User: The target is large ribosomal subunit protein uL18.

Target sequence: MMNAKALYKKKALRDRRKLRIKSKLLGDALRPRVSVFRSNRYFYAQAIDDVKQSTITHIDGRKMGFKNTQEDAKKLGALFAEELKKAGIERAVYDRNGYLYHGVVAAFAESLRENGIAL

Starting minibinder: EIELKLDETKTVEANGVKIKITREGAYDPDVGSSLLPIELEDGSFFLAKYNIKIDKGIKTNAMKTKSGDILYLAQKYEDDKLVVDLHLEKKQ

Predicted structure:
Amino acid sequence: MMNAKALYKKKALRDRRKLRIKSKLLGDALRPRVSVFRSNRYFYAQAIDDVKQSTITHIDGRKMGFKNTQEDAKKLGALFAEELKKAGIERAVYDRNGYLYHGVVAAFAESLRENGIAL
Amino acid sequence: EIELKLDETKTVEANGVKIKITREGAYDPDVGSSLLPIELEDGSFFLAKYNIKIDKGIKTNAMKTKSGDILYLAQKYEDDKLVVDLHLEKKQ
């Protein structure tokens, strides 16, 4: 049986012993990391404060009735930009999460820019 | 511990908080990955991922919730199931 807390602490201690540093801490409260995820049917995004290890806001394409398409990614981008602006955020670091920058991923990013978020 | 097959959703309770977890197949190039949206009743949302080729064995995460609690997550893949353990540590 897994023990998530104990396993997390053990891994964190081992990483520190190997002098491993989180060089990928990219976002903070003022310029969060916007990370995108694609399932086969839906598109998700989060704005993450990596310093606090917390999510500032997110969109859930499935719950909002959108699909993993370029058209819907543009709509989601506009909605996500509105959530970011409500949180006082005007800039972000775009994390493609390994996806190529075209199609849906590009459409989402371009929509964020068109709606006032500096990437 | 819970077990999730592809496209399965389960609701569990951890330390008095209901947590809804869904396992979805990730879009290419993440073939073989599971995307795991996790929703807490306090409105917190967490996206985890497990890739059979990359993560091998147990993958762990920790995330601060909107209520100030810490959600610990462990994942592993066995057979055709994603095995997930969640621990919610209440803010002191």

Advisor: All structures and binding changes here are computed by a model, not measured.

User: The first variant has T60L and K76Y. Binder T60 rests against target L7 and Y8, and binder K76 against target M2. Does it hold on to the target more tightly?

Advisor: Seemingly not; its predicted grip loosens, so the starting design remains the template for further mutations. No reliable bound structure emerges. The bulkier side chains may crowd the target's N-terminal region, but either could be responsible.

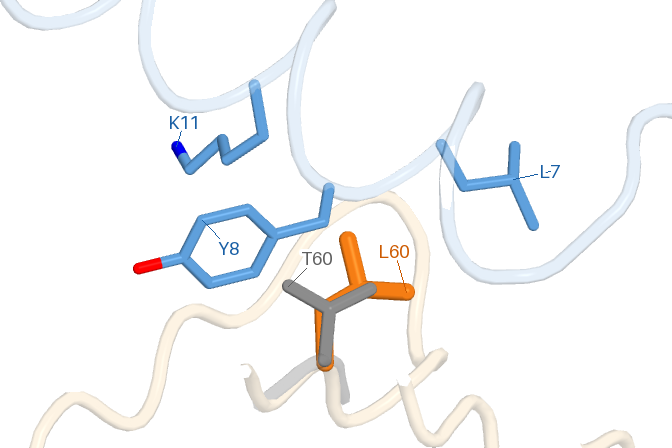
T60L near target L7, Y8 and K11, with the old side chain gray, the new one orange and target residues blue. Dashes in these pictures mark polar contacts in a single prediction; the discussion ignores those that don't recur across predictions.

User: Next come E1Y and N61D. Binder E1 touches target M1 and M2, hydrogen bonding to the latter's backbone, while binder N61 grazes target Y8. Is binding stronger or weaker?

Advisor: Neither; it is predicted to be about equal, and the template stays. Binder Y1 touches only target M1, and binder D61 still grazes target Y8. The lost hydrogen bond, at a probably flexible chain end, may be worth little.

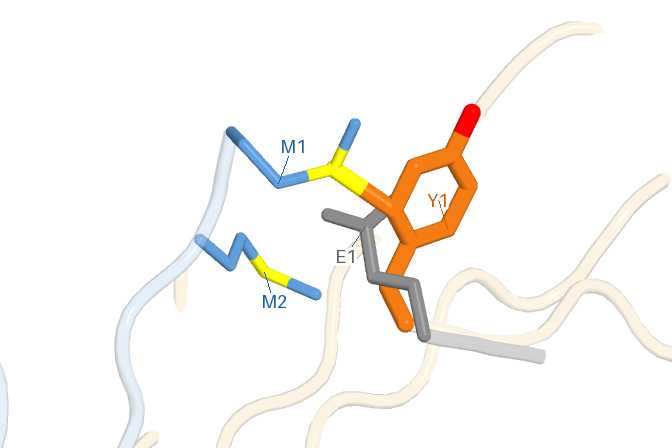
E1Y beside target M1 and M2.

User: Consider E24K with A26D. Binder E24 hydrogen bonds to target S39 and Y44 and forms a salt bridge with R62; binder A26 skims target R38, S39 and N40. Is this a poorer binder than the template?

Advisor: Yes, far poorer in the prediction, with no dependable placement. Putting a positive charge beside target R62 plausibly turns attraction into repulsion, although A26D's share is not isolated.

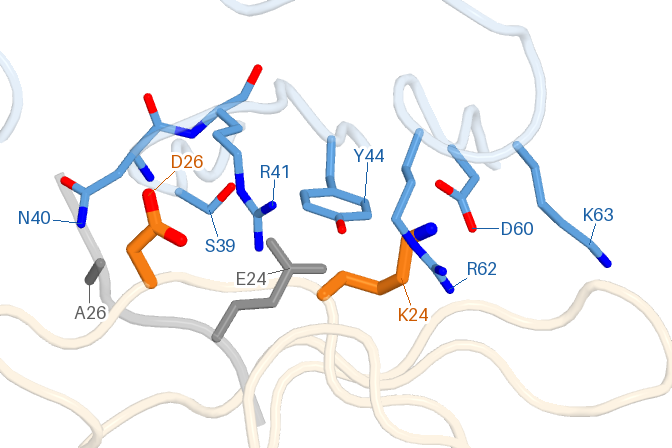
E24K and A26D laid onto the template's pose, near target S39, N40, Y44 and R62.

User: Take T60I and N61A, where the threonine contacts target L7 and Y8 and the asparagine hardly reaches Y8. Is this variant a stronger binder?

Advisor: No, it is modelled as equivalent and is not kept. Binder I60 meets target L7 and K11, binder A61 stays marginal, and binder Y72 gains a hydrogen bond to target K9. Isoleucine branches near the backbone like threonine, which may explain the tolerance.

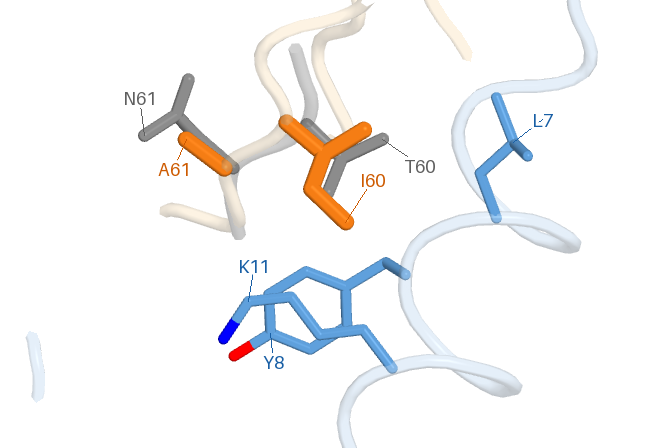
T60I and N61A with target L7, Y8 and K11.

User: Predict what E24A and A62Q do to target engagement. Binder E24 has polar links to target S39, Y44 and R62, and binder A62 sits against target Y8.

Advisor: Probably weaker engagement, according to the model, which cannot place this variant with confidence. Alanine can supply neither the glutamate's hydrogen bonds nor its charge, a likely cost, though the glutamine may also contribute.

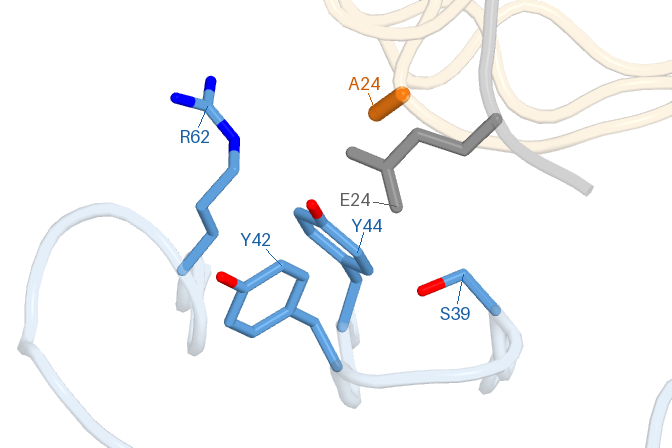
E24A among target S39, Y42, Y44 and R62.

User: F45R and H87D replace a phenylalanine lying against target Y44 and H58 and a histidine touching target K5. Does this variant hold on more tightly?

Advisor: Seemingly not; its computed grip loosens, and its position on the target is uncertain. Charged arginine may be a poor substitute for a ring among aromatic neighbours, but H87D could matter too.

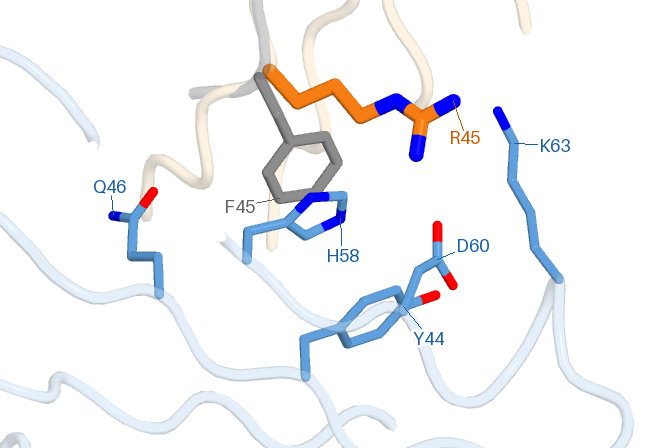
F45R near target Y44, Q46, H58 and D60.

User: Now N61E and A74V. Binder N61 brushes target Y8, and binder A74 nestles against target M2 and A4. Which word fits the binding, stronger or weaker?

Advisor: Neither; the prediction is about equal, so the template stands. The binder shifts: its V74 has no lasting contact, its E61 approaches the like-charged target D50, and its E1 and I58 lose contacts with the target's N-terminus. Binder M63 now reaches target S54, perhaps offsetting those losses.

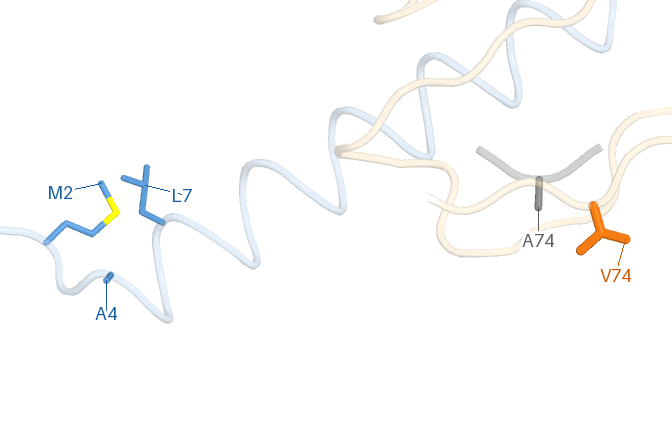
A74V beside target M2, A4 and L7.

User: In I58S with K76I, the original isoleucine contacts target M2 and L7, and the lysine also touches M2. Is the variant a poorer binder?

Advisor: Yes, it is predicted to be poorer, and no trustworthy complex emerges. Small, polar serine probably covers those greasy target side chains less well, although the effect of K76I cannot be separated out.

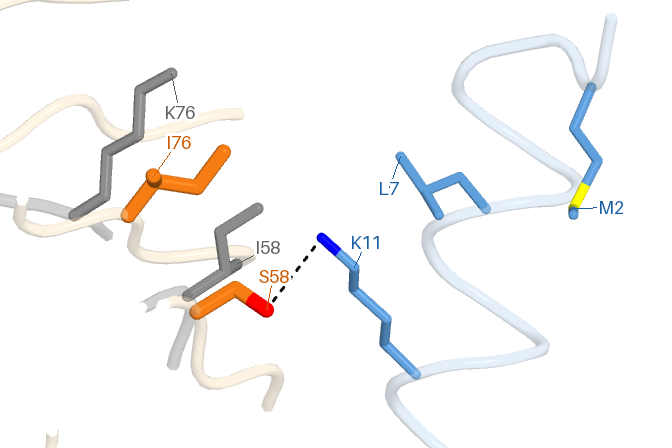
I58S and K76I with target M2, L7 and K11.

User: What about P37I and L47M? Binder P37 leans on target Y44, and binder L47 on target F37, Y44 and Q46. Is this a stronger binder than the template?

Advisor: Yes, it is predicted to be stronger and becomes the template. Both new side chains keep those partners, and binder M47 adds a backbone hydrogen bond to target Q46. Binder D28 now touches target Y99 and binder K49 bonds to the backbone of target N97, while binder F45 leaves target Y44. Isoleucine generally suits a strand better than proline, and flexible methionine may fit the aromatic patch better; either could explain the gain.

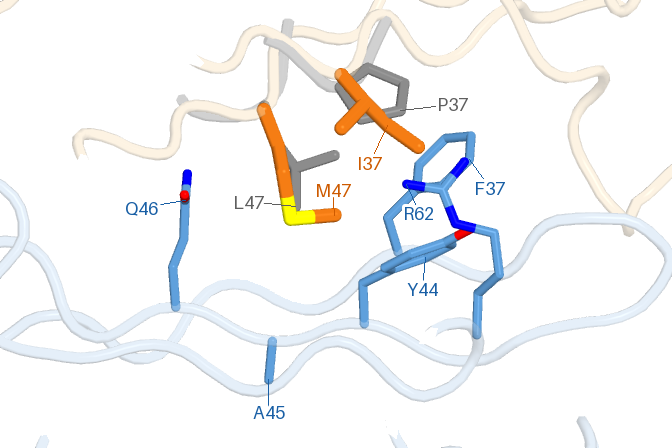
P37I and L47M against target F37, Y44 and Q46.

User: Predict the consequence of E24F and L35P. Binder E24 still bonds to target S39, Y44 and R62, and binder L35 lies against target F37 and Y44.

Advisor: Much weaker engagement is expected, with no credible bound arrangement. Phenylalanine cannot replace the glutamate's polar bonds, and proline probably distorts the strand, so both are suspects.

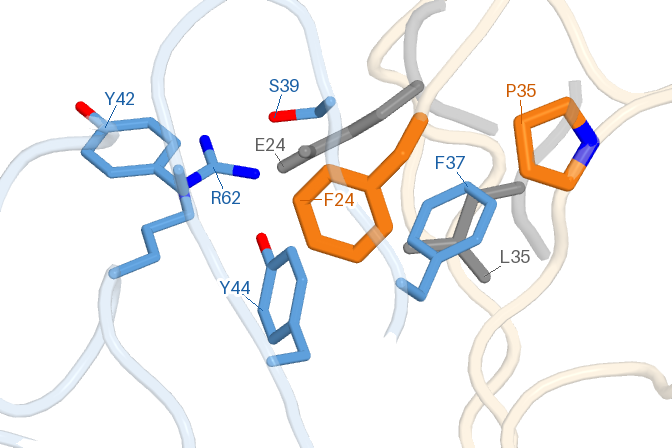
E24F and L35P near target F37, S39, Y44 and R62.

User: Next are I58D and D85I. Binder I58 covers target M2 and L7; binder D85 touches target M2 and A4 and hydrogen bonds to A4's backbone. Does the variant grip more tightly?

Advisor: Seemingly not; its modelled hold loosens. Binder D58 retains only target L7, while binder I85 meets target M1, N3 and A4 without the hydrogen bond. Binder E1 also loses target M2, and binder D28 loses target Y99. Swapping charged and hydrophobic character at these sites may undo the fit around target M2.

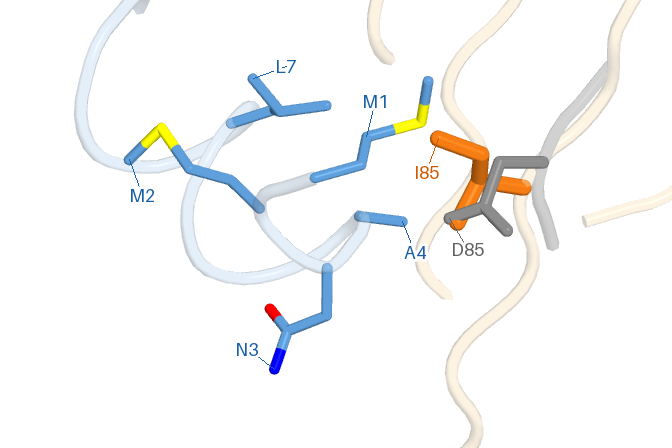
D85I beside target M1, M2, N3 and A4.

User: K49E comes with Y72Q. Binder K49 touches target F37 and bonds to N97's backbone, while binder Y72 spans target A4, K5 and Y8. Stronger or weaker?

Advisor: Weaker, by prediction. Binder E49 still touches target F37 and hydrogen bonds to N97, but binder Q72 only grazes target Y8. The binder shifts, its E1 losing target M2 and its D28 losing target Y99. Removing a broad ring from the target helix is a plausible cause, as is the charge reversal.

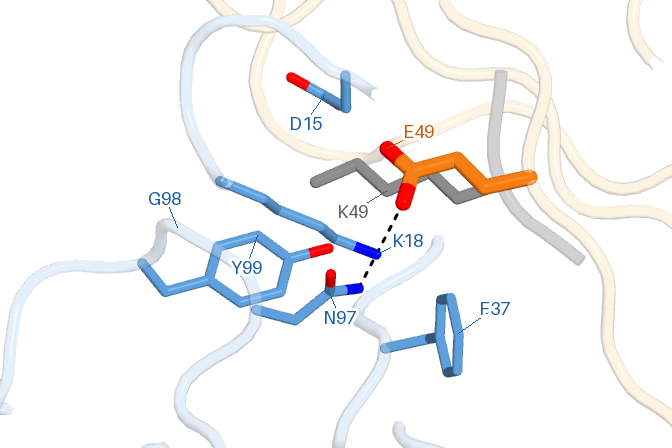
K49E with target F37, N97, G98 and Y99.

User: Consider E1Q and A26S. Binder E1 contacts target M1 and M2, bonding to M2's backbone, and binder A26 now rests on target F37. Is this variant a poorer binder?

Advisor: No, it is a better binder in the model and becomes the template. Binder Q1 keeps the same contacts, while binder S26 hydrogen bonds to target Y99 and the backbone of R38. Binder L35 trades target Y44 for R38 and S39; the links from binder G25 to target N40 and binder D28 to target Y99 disappear. The new hydroxyl is an appealing explanation, but E1Q may share the credit.

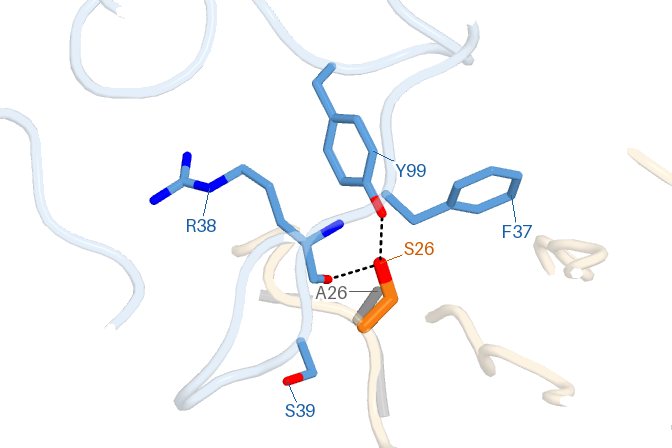
A26S among target F37, R38, S39 and Y99.

User: S26D and A62F replace that serine, bonded to target R38 and Y99, and the alanine against target Y8. Is the result a stronger binder?

Advisor: No, its predicted binding is equivalent, and the template is unchanged. Binder D26 touches and bonds to target Y99 but lacks the R38 bond, while binder F62 reaches target Y8 and Q53. Binder F45 gains a backbone bond to target T55, as binder M47 and Y72 lose some packing. These changes may roughly cancel.

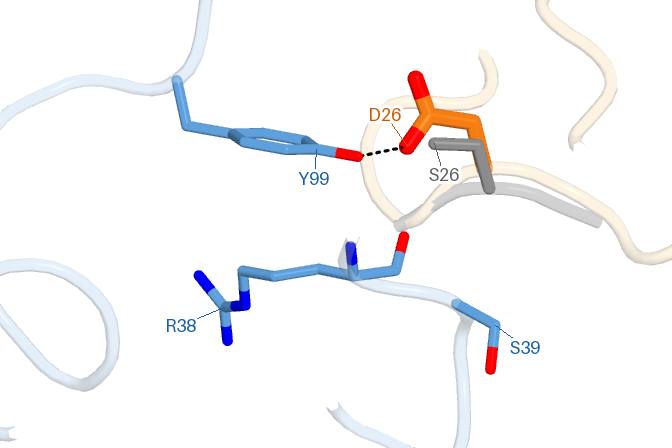
S26D near target R38, S39 and Y99.

User: Predict how T60Y and H87Y affect engagement. The threonine sits against target L7 and Y8, and the histidine against target K5.

Advisor: Probably weaker engagement, the model suggests. Both tyrosines keep those partners, and binder Y60 adds target K11. Elsewhere, contacts form with target N40 and Y99, but binder Q1, Y27 and I58 lose packing against target M2, R38 and L7, respectively. The larger side chains may disturb the surrounding fit.

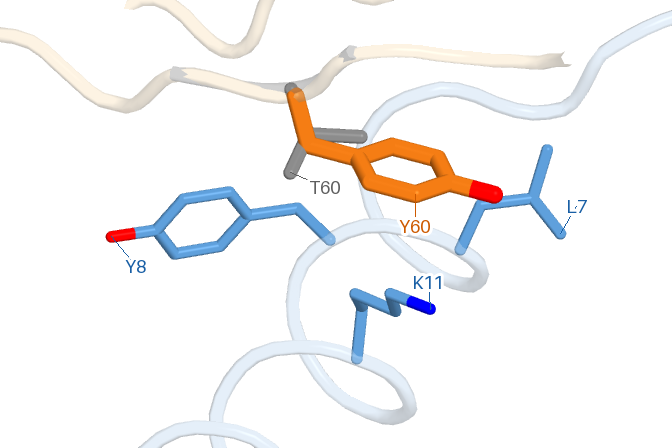
T60Y beside target L7, Y8 and K11.

User: Now Q1E and K49L. Binder Q1 contacts target M1 and M2; binder K49 bonds to the backbone of target N97 and touches Y99. Does this variant hold on more tightly?

Advisor: Seemingly not; its predicted grip slackens. Binder E1 keeps the terminal contacts, and binder L49 touches target F37 and N97 without a hydrogen bond. Binder S26 loses its bond to target Y99 and binder Y27 its hold on target R38, despite new contacts with target N40, Y44 and A45. Losing lysine's amino group may unsettle this region, though the restored charge at binder position 1 could also count.

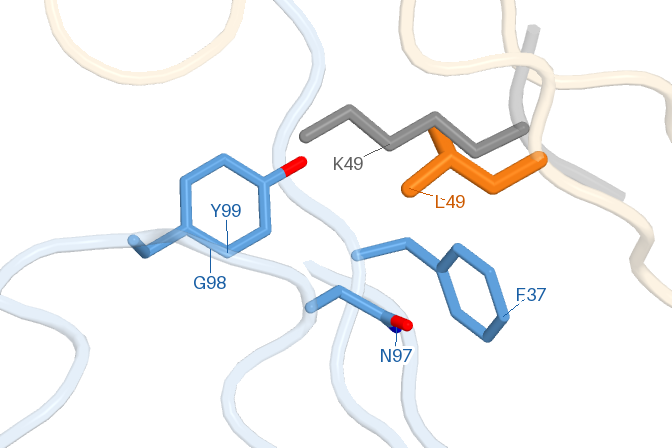
K49L with target F37, N97, G98 and Y99.

User: Take F46S and M47Y. Binder F46 skims target Q46 and T55; binder M47 lies against target F37, Y44 and Q46, with a backbone bond to the last. Stronger or weaker?

Advisor: Much weaker, as computed. Binder Y47 keeps those neighbours but bonds to the backbone of target I59 instead, and binder S46 hardly reaches target Q46. Binder S26 and Y27 lose their respective bonds to target Y99 and R38, while contacts appear at target S39 and N40. The rigid ring may fit poorly, or losing binder F46 may undermine the fold.

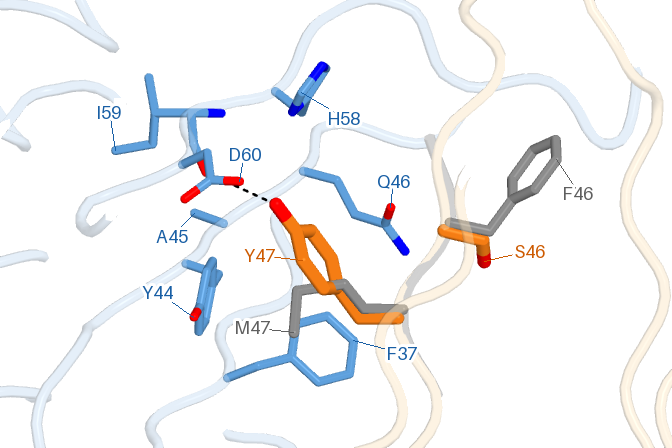
M47Y and F46S near target F37, Y44, Q46 and I59.

User: In D28E with L73N, the aspartate has no persistent target contact and the leucine only brushes target A4. Is this a poorer binder than the template?

Advisor: No, it is predicted to bind better, and both mutations are kept. Binder E28 still has no steady partner, and binder N73 only brushes target A4. Binder Q1, L35 and M47 even lose some packing, so the contacts do not explain the gain.

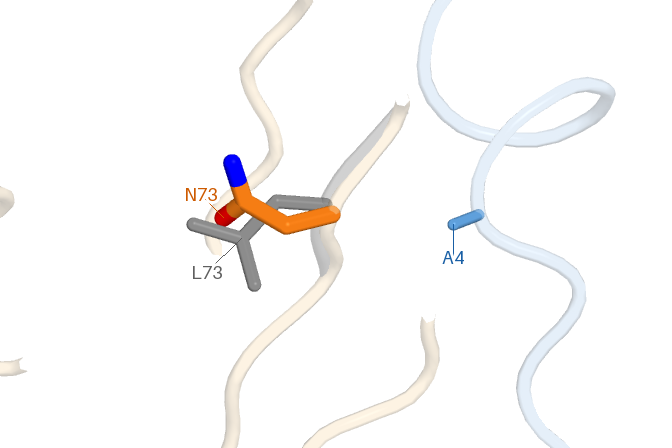
L73N beside target A4.

User: Which design is best overall?

Advisor: The one carrying E1Q, A26S, D28E, P37I, L47M and L73N. It is predicted to bind far better than the start, with a confidently modelled interface.

Final sequence: QIELKLDETKTVEANGVKIKITREGSYEPDVGSSLLIIELEDGSFFMAKYNIKIDKGIKTNAMKTKSGDILYNAQKYEDDKLVVDLHLEKKQ

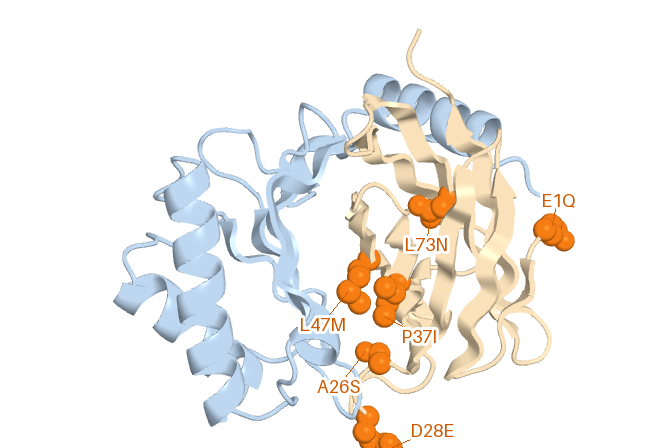
The final complex, with the target pale blue, the binder pale orange and side chains that differ from the start as orange spheres.

User: What does this target want from a binder?

Advisor: The predictions favor hydrophobic side chains over target F37, Y44 and H58, supplied by binder L35, I37, F45 and M47. Around them, they favor polar partners: binder E24 for target S39, Y44 and R62, a small hydrogen-bonding residue at binder position 26 for target Y99, and binder K49 for the backbone of target N97. Binder Y27 and K64 pair backbone to backbone with target R38 and Q53, while acidic binder E39 and E89 meet target K63 and K5.

Along the target's N-terminal stretch and helix, the favored binder has hydrophobic I58, compact threonine or isoleucine at 60, aromatic Y72 and hydrogen-bonding D85. Its positions 61 and 62 appear more tolerant.

Because the mutations come in pairs, individual lessons remain inferences. Still, the predictions argue against giving up binder E24 or K49, putting proline at 35, making 45 or 58 polar or charged, and placing bulky tyrosine at 47 or 60.